The site on this target, a PTS EIIA type-4 domain-containing protein from Mesoplasma lactucae, posed a problem of mixed chemistry. Its helices presented leucine, valine, alanine and methionine side chains, which favor burial, alongside glutamates, which are costly to strip of water without a polar partner. A binder had to accommodate both.

Target sequence (possibly one domain of the protein): MSLKTMVSILVVSHSHDLAKSTVDLIKEMKNSDFILDYIGGDHDRRLGTNAIEIKNKIKEIDQGDGVIIVPDIGSSILNARAAINLLSAENGNDASEYIKVFNGPFLEGLLAMVVVNDENETVNSLMDVGLETVINWKK

Starting nanobody: QVQLQESGGGLVQAGGSLRLSCVASGRPVSFNISVWFRQAPGKERKFVAAIINEKAYYAESVKGRFTISRDNAKNTVHLQMNSLKPEDTAVYYCHSFSREDVRFYWGKGTQVTVSS

Predicted structure:
Amino acid sequence: MSLKTMVSILVVSHSHDLAKSTVDLIKEMKNSDFILDYIGGDHDRRLGTNAIEIKNKIKEIDQGDGVIIVPDIGSSILNARAAINLLSAENGNDASEYIKVFNGPFLEGLLAMVVVNDENETVNSLMDVGLETVINWKK
Amino acid sequence: QVQLQESGGGLVQAGGSLRLSCVASGRPVSFNISVWFRQAPGKERKFVAAIINEKAYYAESVKGRFTISRDNAKNTVHLQMNSLKPEDTAVYYCHSFSREDVRFYWGKGTQVTVSS
Repeated sequence: MSLKTMVSILVVSHSHDLAKSTVDLIKEMKNSDFILDYIGGDHDRRLGTNAIEIKNKIKEIDQGDGVIIVPDIGSSILNARAAINLLSAENGNDASEYIKVFNGPFLEGLLAMVVVNDENETVNSLMDVGLETVINWKK
Repeated sequence: QVQLQESGGGLVQAGGSLRLSCVASGRPVSFNISVWFRQAPGKERKFVAAIINEKAYYAESVKGRFTISRDNAKNTVHLQMNSLKPEDTAVYYCHSFSREDVRFYWGKGTQVTVSS
């Protein structure tokens, strides 16, 4: 018997209640034993401090298959990218190889990735799944 | 109000085929993600297949035997199940998400029983 790890998914929002409620809603569709977690909604008004909190959460939840960060809006994206840069500097590697920031539809992309994720997915393959939900609004 | 209704289940011998349908009733709704799950008695609910916009995804246990498809004109999602095995016996549930509504929709399930 072998224990297989899976890609972890981290919802990042500047609103705690939004992040928590999103995870609570989406986990009804979760069928595999991967980590689905969140961070957000904080009193910390400084960008660097938020990035440090995200970095620490990544280190907590990464099981060895990497992490996909699902941010709600632009400042969460910037904080997530800052966290990856901090982690790269700390580890002396390119953390963007195993930590990805999903910049597509917040709920729809998250749902798609949560449904499909299992021990056979990678950060790259799950990013492709999430990006399938991008809506072409001009058509 | 929108409701999902599954149909097409039943009793079939191993090696046979069934075609499940999941129809949204009420007002027209465009679904971006549709998912089939199944649950055997006393077991966890398991992912079977999903259609995410235009692309299909399958659990390894059904790949090559099952095909998910969508008929947008009829607001219907299908699951064609071929080469059925006794281990495919379960209640099959349809679940869908509409981005326009920002809502999840669940079906009530349809029983599939595969006898050896």

Residues were numbered sequentially along each chain, not by an antibody numbering scheme. All structures and effects reported here were computed, not measured. Each variant was built on, and compared with, the best design up to that point, called the incumbent.

In the starting model, the binder's CDR1, CDR3 and framework covered target L25, M29, E108, L111 and V115. CDR2 lay against target A112, V116, V129 and E132.

## Variant 1: N32->S and R103->D

The edits N32->S in CDR1 and R103->D in CDR3 were together expected to leave affinity about unchanged. Binder N32 had rested against target E108, whereas the shorter serine formed a hydrogen bond with it. Position 103 had no steady target contact as either arginine or aspartate. The pair could have been individually neutral or mutually offsetting. The starting design remained the incumbent.

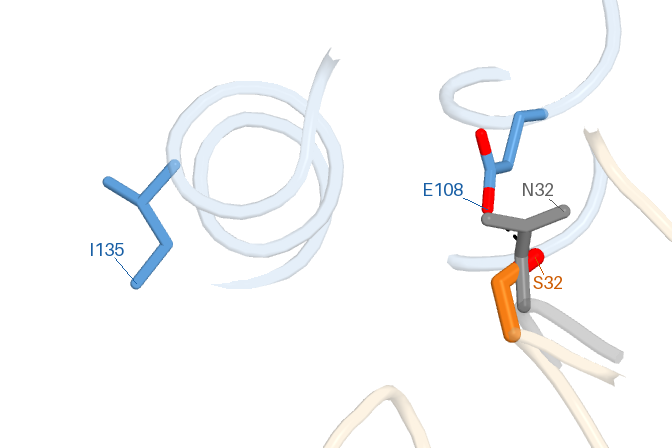
N32->S is shown with target E108 and I135, with the old side chain in gray, the new one in orange and target residues in blue. The close-ups each come from a single predicted structure, whose polar contacts are dashed; a bond that most other predictions lack is treated as absent in the text.

## Variant 2: I33->L

The CDR1 edit I33->L was expected to reduce affinity. Binder I33 had packed against target E108, L111, A112 and T133, but the leucine variant could not be placed on the target with confidence. Because the two residues are equal in size and similarly nonpolar, the likely cause was shape: isoleucine branches closer to the backbone. The edit was discarded.

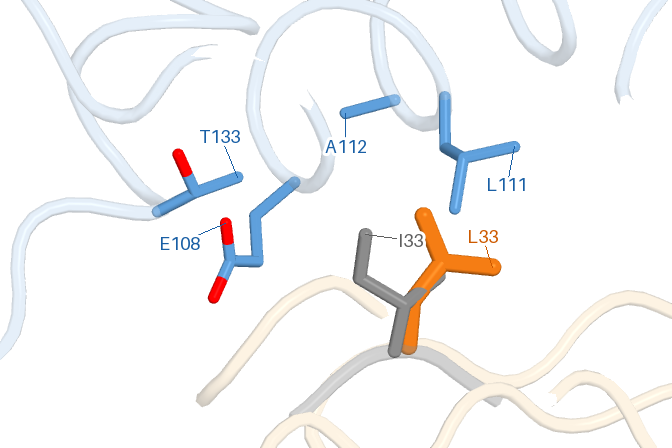
I33->L is shown with target E108, L111, A112 and T133.

## Variant 3: Y57->D

In CDR2, Y57->D was expected to hurt greatly and was not kept. The tyrosine had covered target V116 and V129, and without it no reliable complex emerged. Aspartate probably failed both by leaving those valines uncovered and by bringing negative charge toward an acidic part of the target.

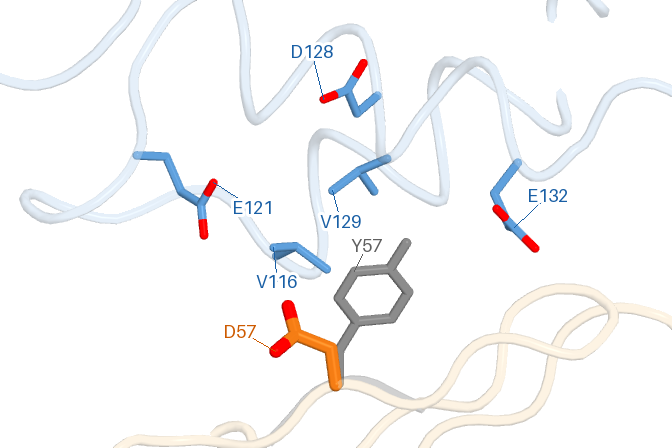
Y57->D is shown on the earlier design's pose with target V116, E121, D128, V129 and E132.

## Variant 4: V35->A and F104->H

Combining V35->A in CDR1 with F104->H in CDR3 was expected to reduce affinity. Binder V35 had packed against target M29 and V115, while alanine only grazed M29. Histidine kept the contact of F104 with target L25 but not that with L111.

The binder also shifted. Its F37 reached target E28 and its K55 formed a salt bridge with target E132, but binder I33 left target A112, binder F97 left target E108, and binder N53 lost its hydrogen bond to the E132 backbone. Both edits reduced nonpolar surface, so either could have been responsible. Neither was retained.

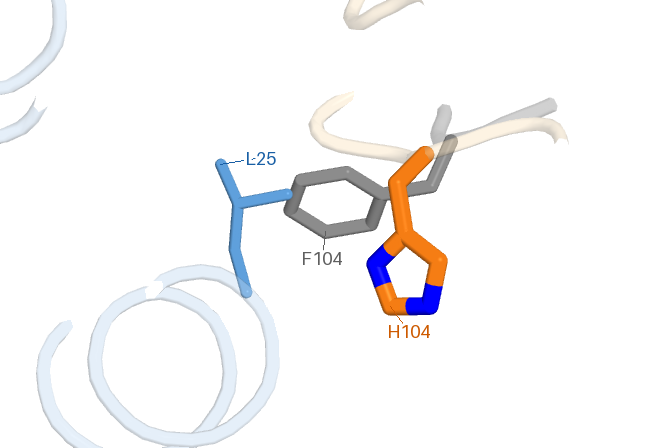
F104->H is shown with target L25, with the old binder laid onto the new pose.

## Variant 5: I52->R

A large reduction in affinity was expected from I52->R in CDR2. The isoleucine had sat against target A112 and E132, and the arginine variant had no dependable binding position. Although arginine can pair with glutamate, this position apparently lacked room for a long, charged side chain. The incumbent stood.

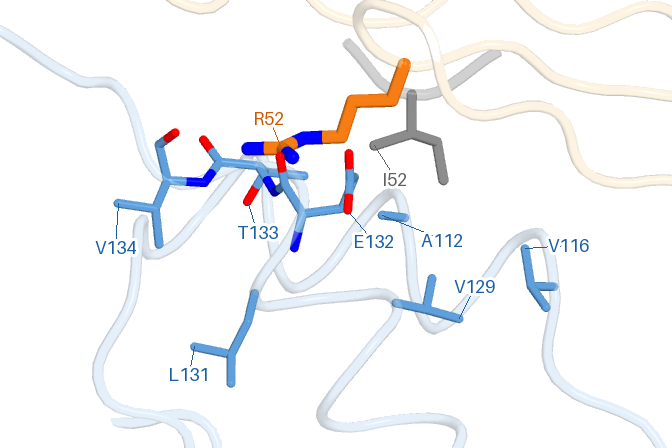
I52->R is shown on the earlier design's pose with target A112, V116, V129, L131, E132, T133 and V134.

## Variant 6: N53->F and V102->I

Together, N53->F in CDR2 and V102->I in CDR3 were expected to hurt severely, and both were dropped. Binder N53 had formed a hydrogen bond with the backbone of target E132, while binder V102 had only brushed target L107. The variant's placement was uncertain. Phenylalanine's side chain cannot make that hydrogen bond, which made N53->F the more plausible cause, although neither edit was tested alone.

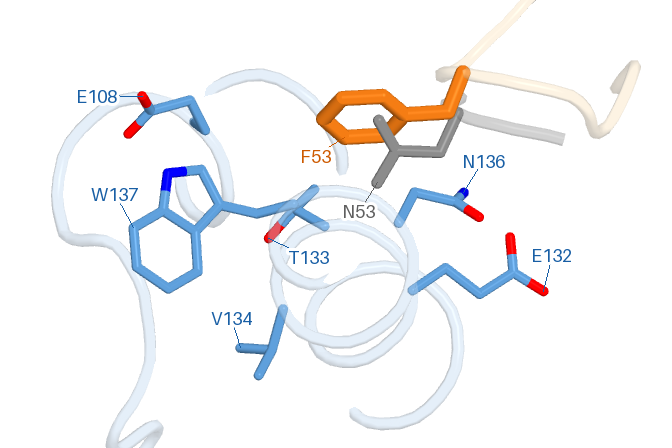
N53->F is shown with target E108, E132, T133, V134, N136 and W137.

## Variant 7: A50->G

The CDR2 edit A50->G was expected to hurt. The alanine had made marginal contact with target V115, and glycine made no steady contact. The binder moved, bringing its N53 against target N136 at the expense of the hydrogen bond to the E132 backbone. Binder I33 also lost target A112, and binder F97 lost target E108. The methyl group may have served as a spacer or steadied the backbone. Alanine was retained.

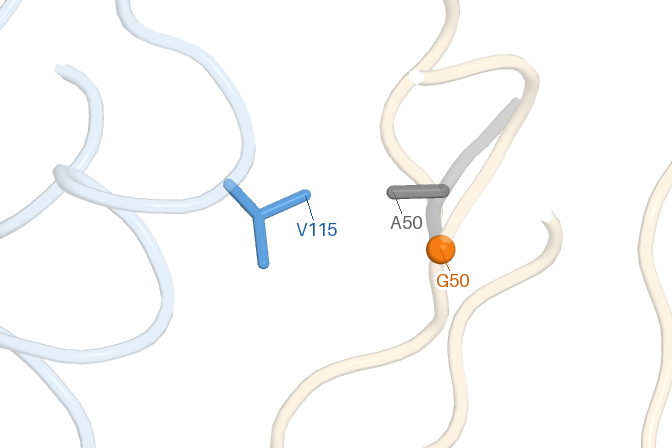
A50->G is shown with target V115.

## Variant 8: F104->P

With F104->P in CDR3, affinity was expected to fall. Proline still touched target L25 but no longer L111, and the binder settled differently. Binder I33 exchanged target A112 for L107, and binder I52 gained target E108 and L111, while binder N53 and K55 both lost their hold on target E132. Proline restricts the backbone and lacks an amide hydrogen, so it may have distorted the end of CDR3. The edit was rejected.

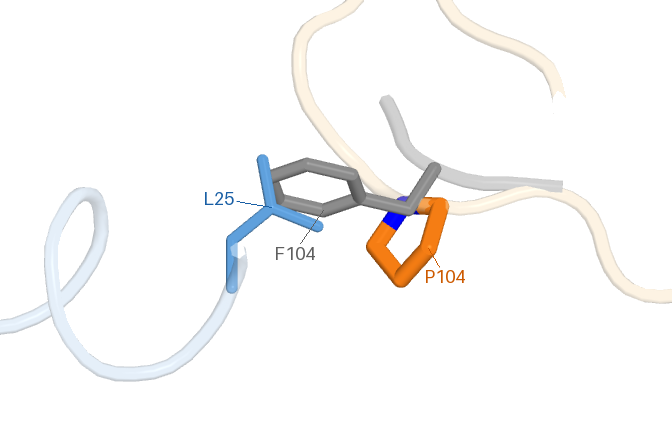
F104->P is shown with target L25, with the old binder laid onto the new pose.

## Variant 9: F97->L

F97->L, in CDR3, was expected to reduce affinity and was not adopted. The phenylalanine had lain against target E108 and L111, whereas leucine touched L107 and L111. Binder I52 gained target T133 and binder V102 packed against target L107, but binder I33 lost target A112. The added contacts did not compensate, suggesting that the broad, flat ring fitted this surface better.

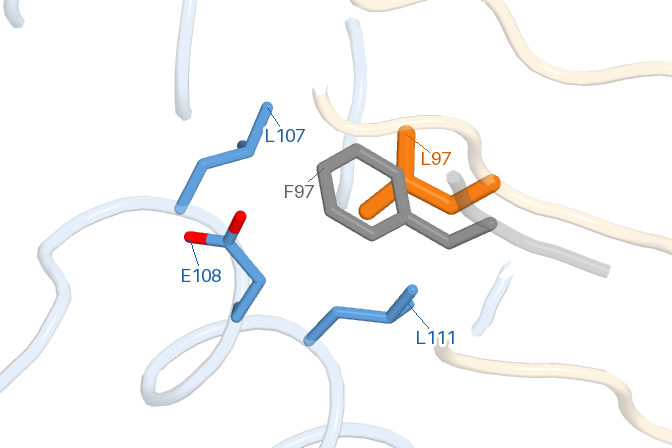
F97->L is shown with target L107, E108 and L111.

## Variant 10: A50->F

The edit A50->F in CDR2 was expected to reduce affinity sharply. Where alanine had just reached target V115, phenylalanine left the model without a trustworthy complex, probably because the ring overfilled the space. Taken with the glycine result, this pointed to a narrow size preference at binder position 50. The incumbent was unchanged.

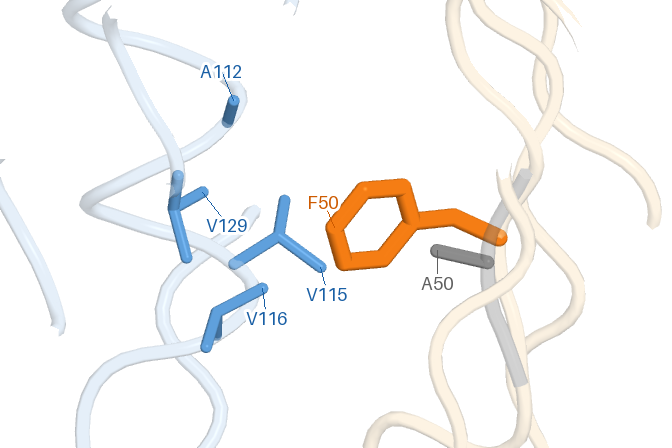
A50->F is shown with target A112, V115, V116 and V129.

## Variant 11: I52->Y

In CDR2, I52->Y was expected to hurt greatly. The packing of isoleucine against target A112 and E132 gave way to an arrangement that could not be modelled with confidence. Tyrosine and arginine differ in charge, but both are larger than isoleucine and end in polar groups. The position therefore seemed to suit a compact nonpolar residue, and I52 stayed.

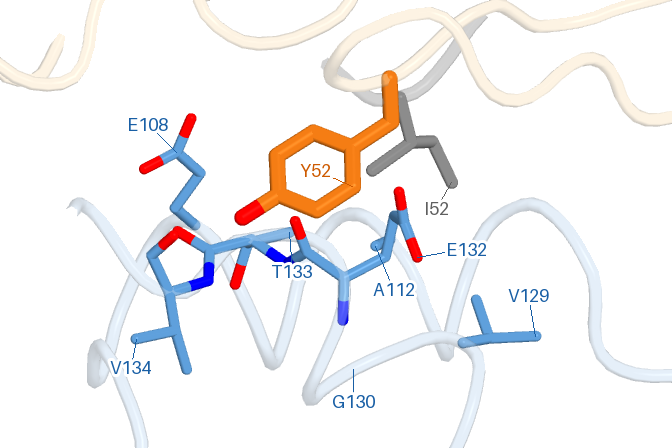
I52->Y is shown on the earlier design's pose with target E108, A112, V129, G130, E132, T133 and V134.

## Variant 12: N53->D

Lower affinity was expected for N53->D in CDR2, and the edit was set aside. Asparagine had formed a hydrogen bond with the target E132 backbone, whereas the aspartate variant had no well-defined placement. Aspartate is nearly the same shape but, like phenylalanine, has no side-chain donor, which plausibly explained the loss. Its negative charge near target E132 may have added to the cost.

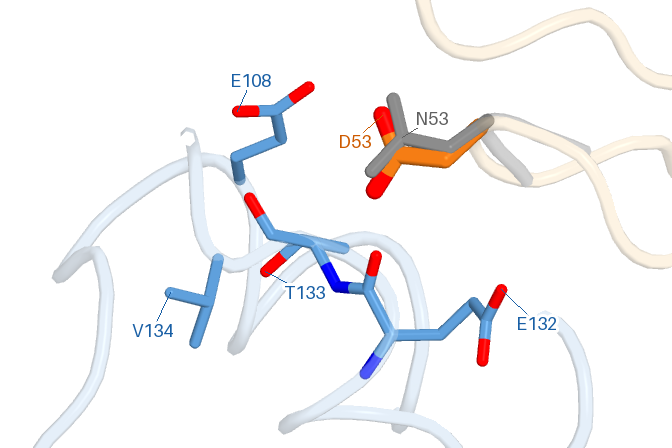
N53->D is shown on the earlier design's pose with target E108, E132, T133 and V134.

## Variant 13: R99->V

The CDR3 edit R99->V was expected to hurt. Arginine had packed against target P105 and E108 and formed a salt bridge with E108, while valine kept only the packing on E108. Binder F97 also lost E108, although binder N53 gained target W137. Leaving the glutamate without its counter-charge was the likely cost. R99 was kept.

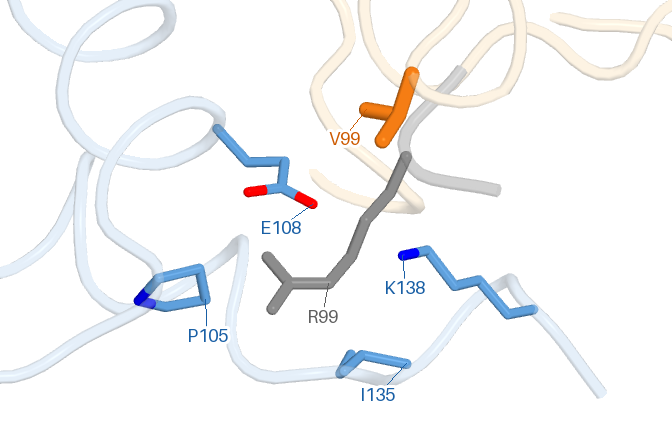
R99->V is shown with target P105, E108, I135 and K138.

## Variant 14: N32->S

On its own, N32->S in CDR1 was expected to enhance affinity, and this variant became the incumbent. Serine again replaced simple packing on target E108 with a hydrogen bond, and framework F47 of the binder gained contact with target V116. The short hydroxyl side chain appeared well placed to donate to the carboxylate.

Comparison with variant 1 implied that R103->D had cancelled this benefit. Contacts did not explain that effect, though longer-range repulsion from the acidic target was possible.

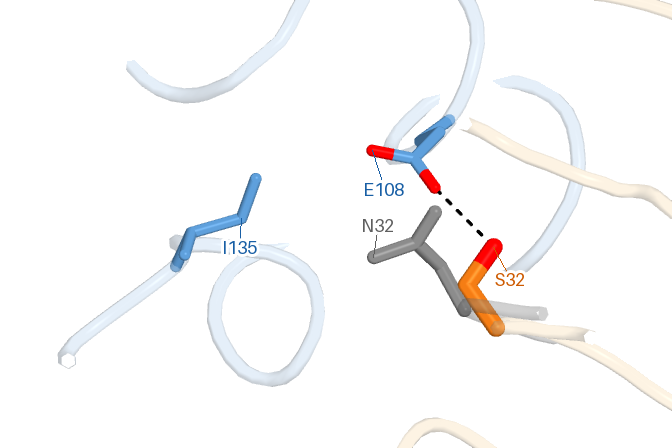
N32->S is shown with target E108 and I135.

## Variant 15: V102->Q and F104->M

Two CDR3 edits, V102->Q and F104->M, were jointly expected to help, and both were carried forward with S32. Glutamine, like valine, only skimmed target L107. Methionine touched target L25, M29 and L111, as phenylalanine had in the incumbent. Elsewhere, binder R45 lost a hydrogen bond to target N31, binder F47 lost target V116, and binder R99 lost its packing on target E108.

These contacts did not account for the gain. Flexible methionine may have fitted the nonpolar patch more easily, or glutamine may have suited an exposed position, but the effects were not separated.

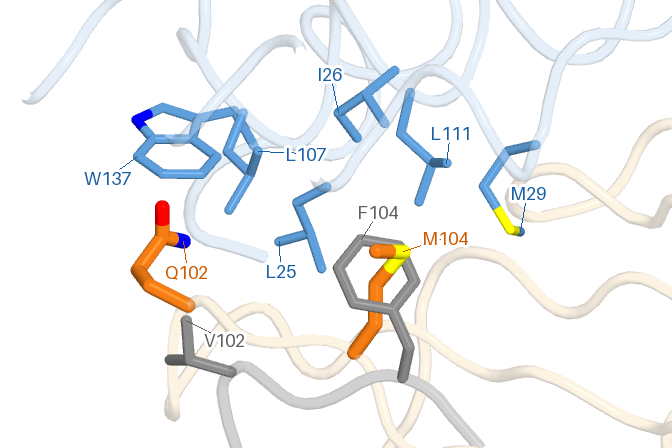
F104->M and V102->Q are shown with target L25, I26, M29, L107, L111 and W137.

## Variant 16: M104->L

M104->L, in CDR3, was expected to enhance affinity and gave a new incumbent. Methionine had contacted target L25, M29 and L111, whereas leucine packed only against M29, so broader contact was not the explanation. Leucine has fewer rotatable bonds to immobilize and may have fitted with less strain. Unlike histidine or proline, it was nonpolar while also preserving an ordinary backbone.

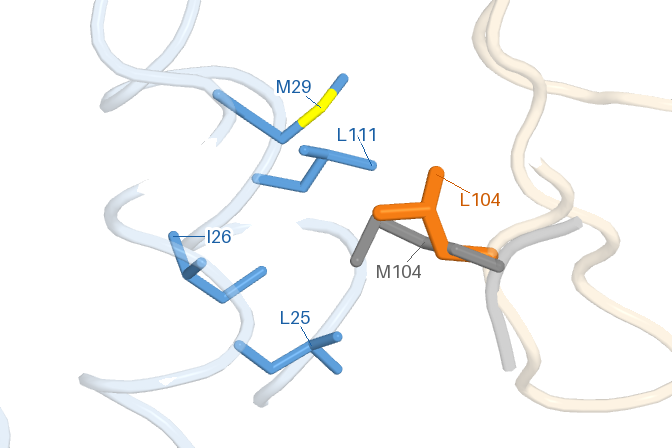
M104->L is shown with target L25, I26, M29 and L111.

## Variant 17: I33->L and L104->F

Pairing I33->L in CDR1 with L104->F in CDR3 was expected to reduce affinity greatly. In the incumbent, binder I33 had packed against target E108, L111 and A112, and binder L104 against target M29. The variant yielded no credible complex. I33->L had already been unfavorable alone, and L104->F removed the leucine favored in variant 16, so both may have contributed. Neither was kept.

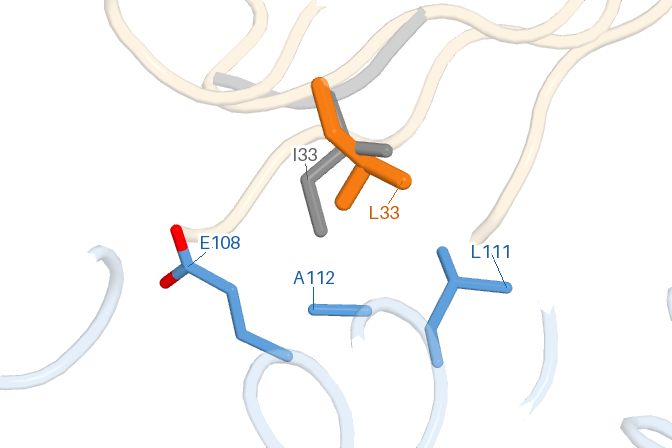
I33->L is shown on the earlier design's pose with target E108, L111 and A112.

## Overall design and target preferences

Variant 16 was the best design overall, differing from the start by N32->S, V102->Q and F104->L. Its interface was modelled with confidence, and its affinity was expected to be greatly enhanced over that of the starting nanobody.

Final sequence: QVQLQESGGGLVQAGGSLRLSCVASGRPVSFSISVWFRQAPGKERKFVAAIINEKAYYAESVKGRFTISRDNAKNTVHLQMNSLKPEDTAVYYCHSFSREDQRLYWGKGTQVTVSS

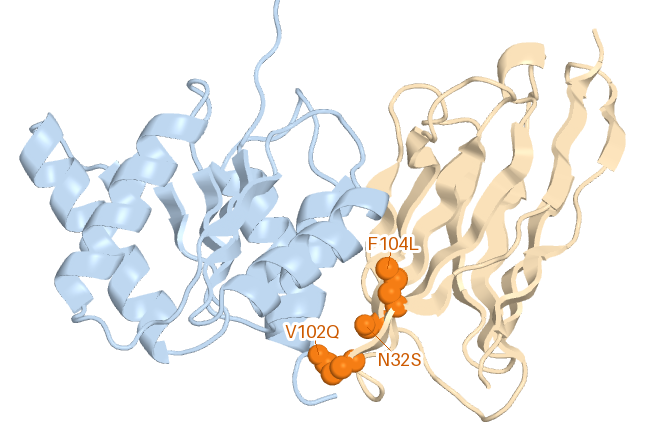
The whole final complex is shown with the target in pale blue, the binder in pale orange and the side chains that differ from the start as orange spheres.

The predictions favored close-fitting nonpolar side chains over the target's helices. These were binder I33 against target L111 and A112, compact I52 against A112, aromatic F97 against L107 and L111, aromatic Y57 over V116 and V129, and leucine at binder position 104 against M29. Binder V35, F37, F47, H95 and W106 completed the cover of target M29 and V115, although none was varied alone. Alanine was preferred at binder position 50 over both smaller and larger residues.

At the glutamates, the predictions favored donors and positive charge: binder S32 and R99 for the side chain of target E108, and binder N53 for the backbone of target E132. Glutamine at binder position 102 was compatible with the gain but had no demonstrated benefit of its own.

They disfavored bulk at binder positions 50 and 52, leucine at 33 or 97, proline at 104, loss of the charge at 99, and aspartate at 53, 57 and, by inference, 103. Overall, this target appeared to reward precise fit and polar partners for its acidic residues more than additional contact.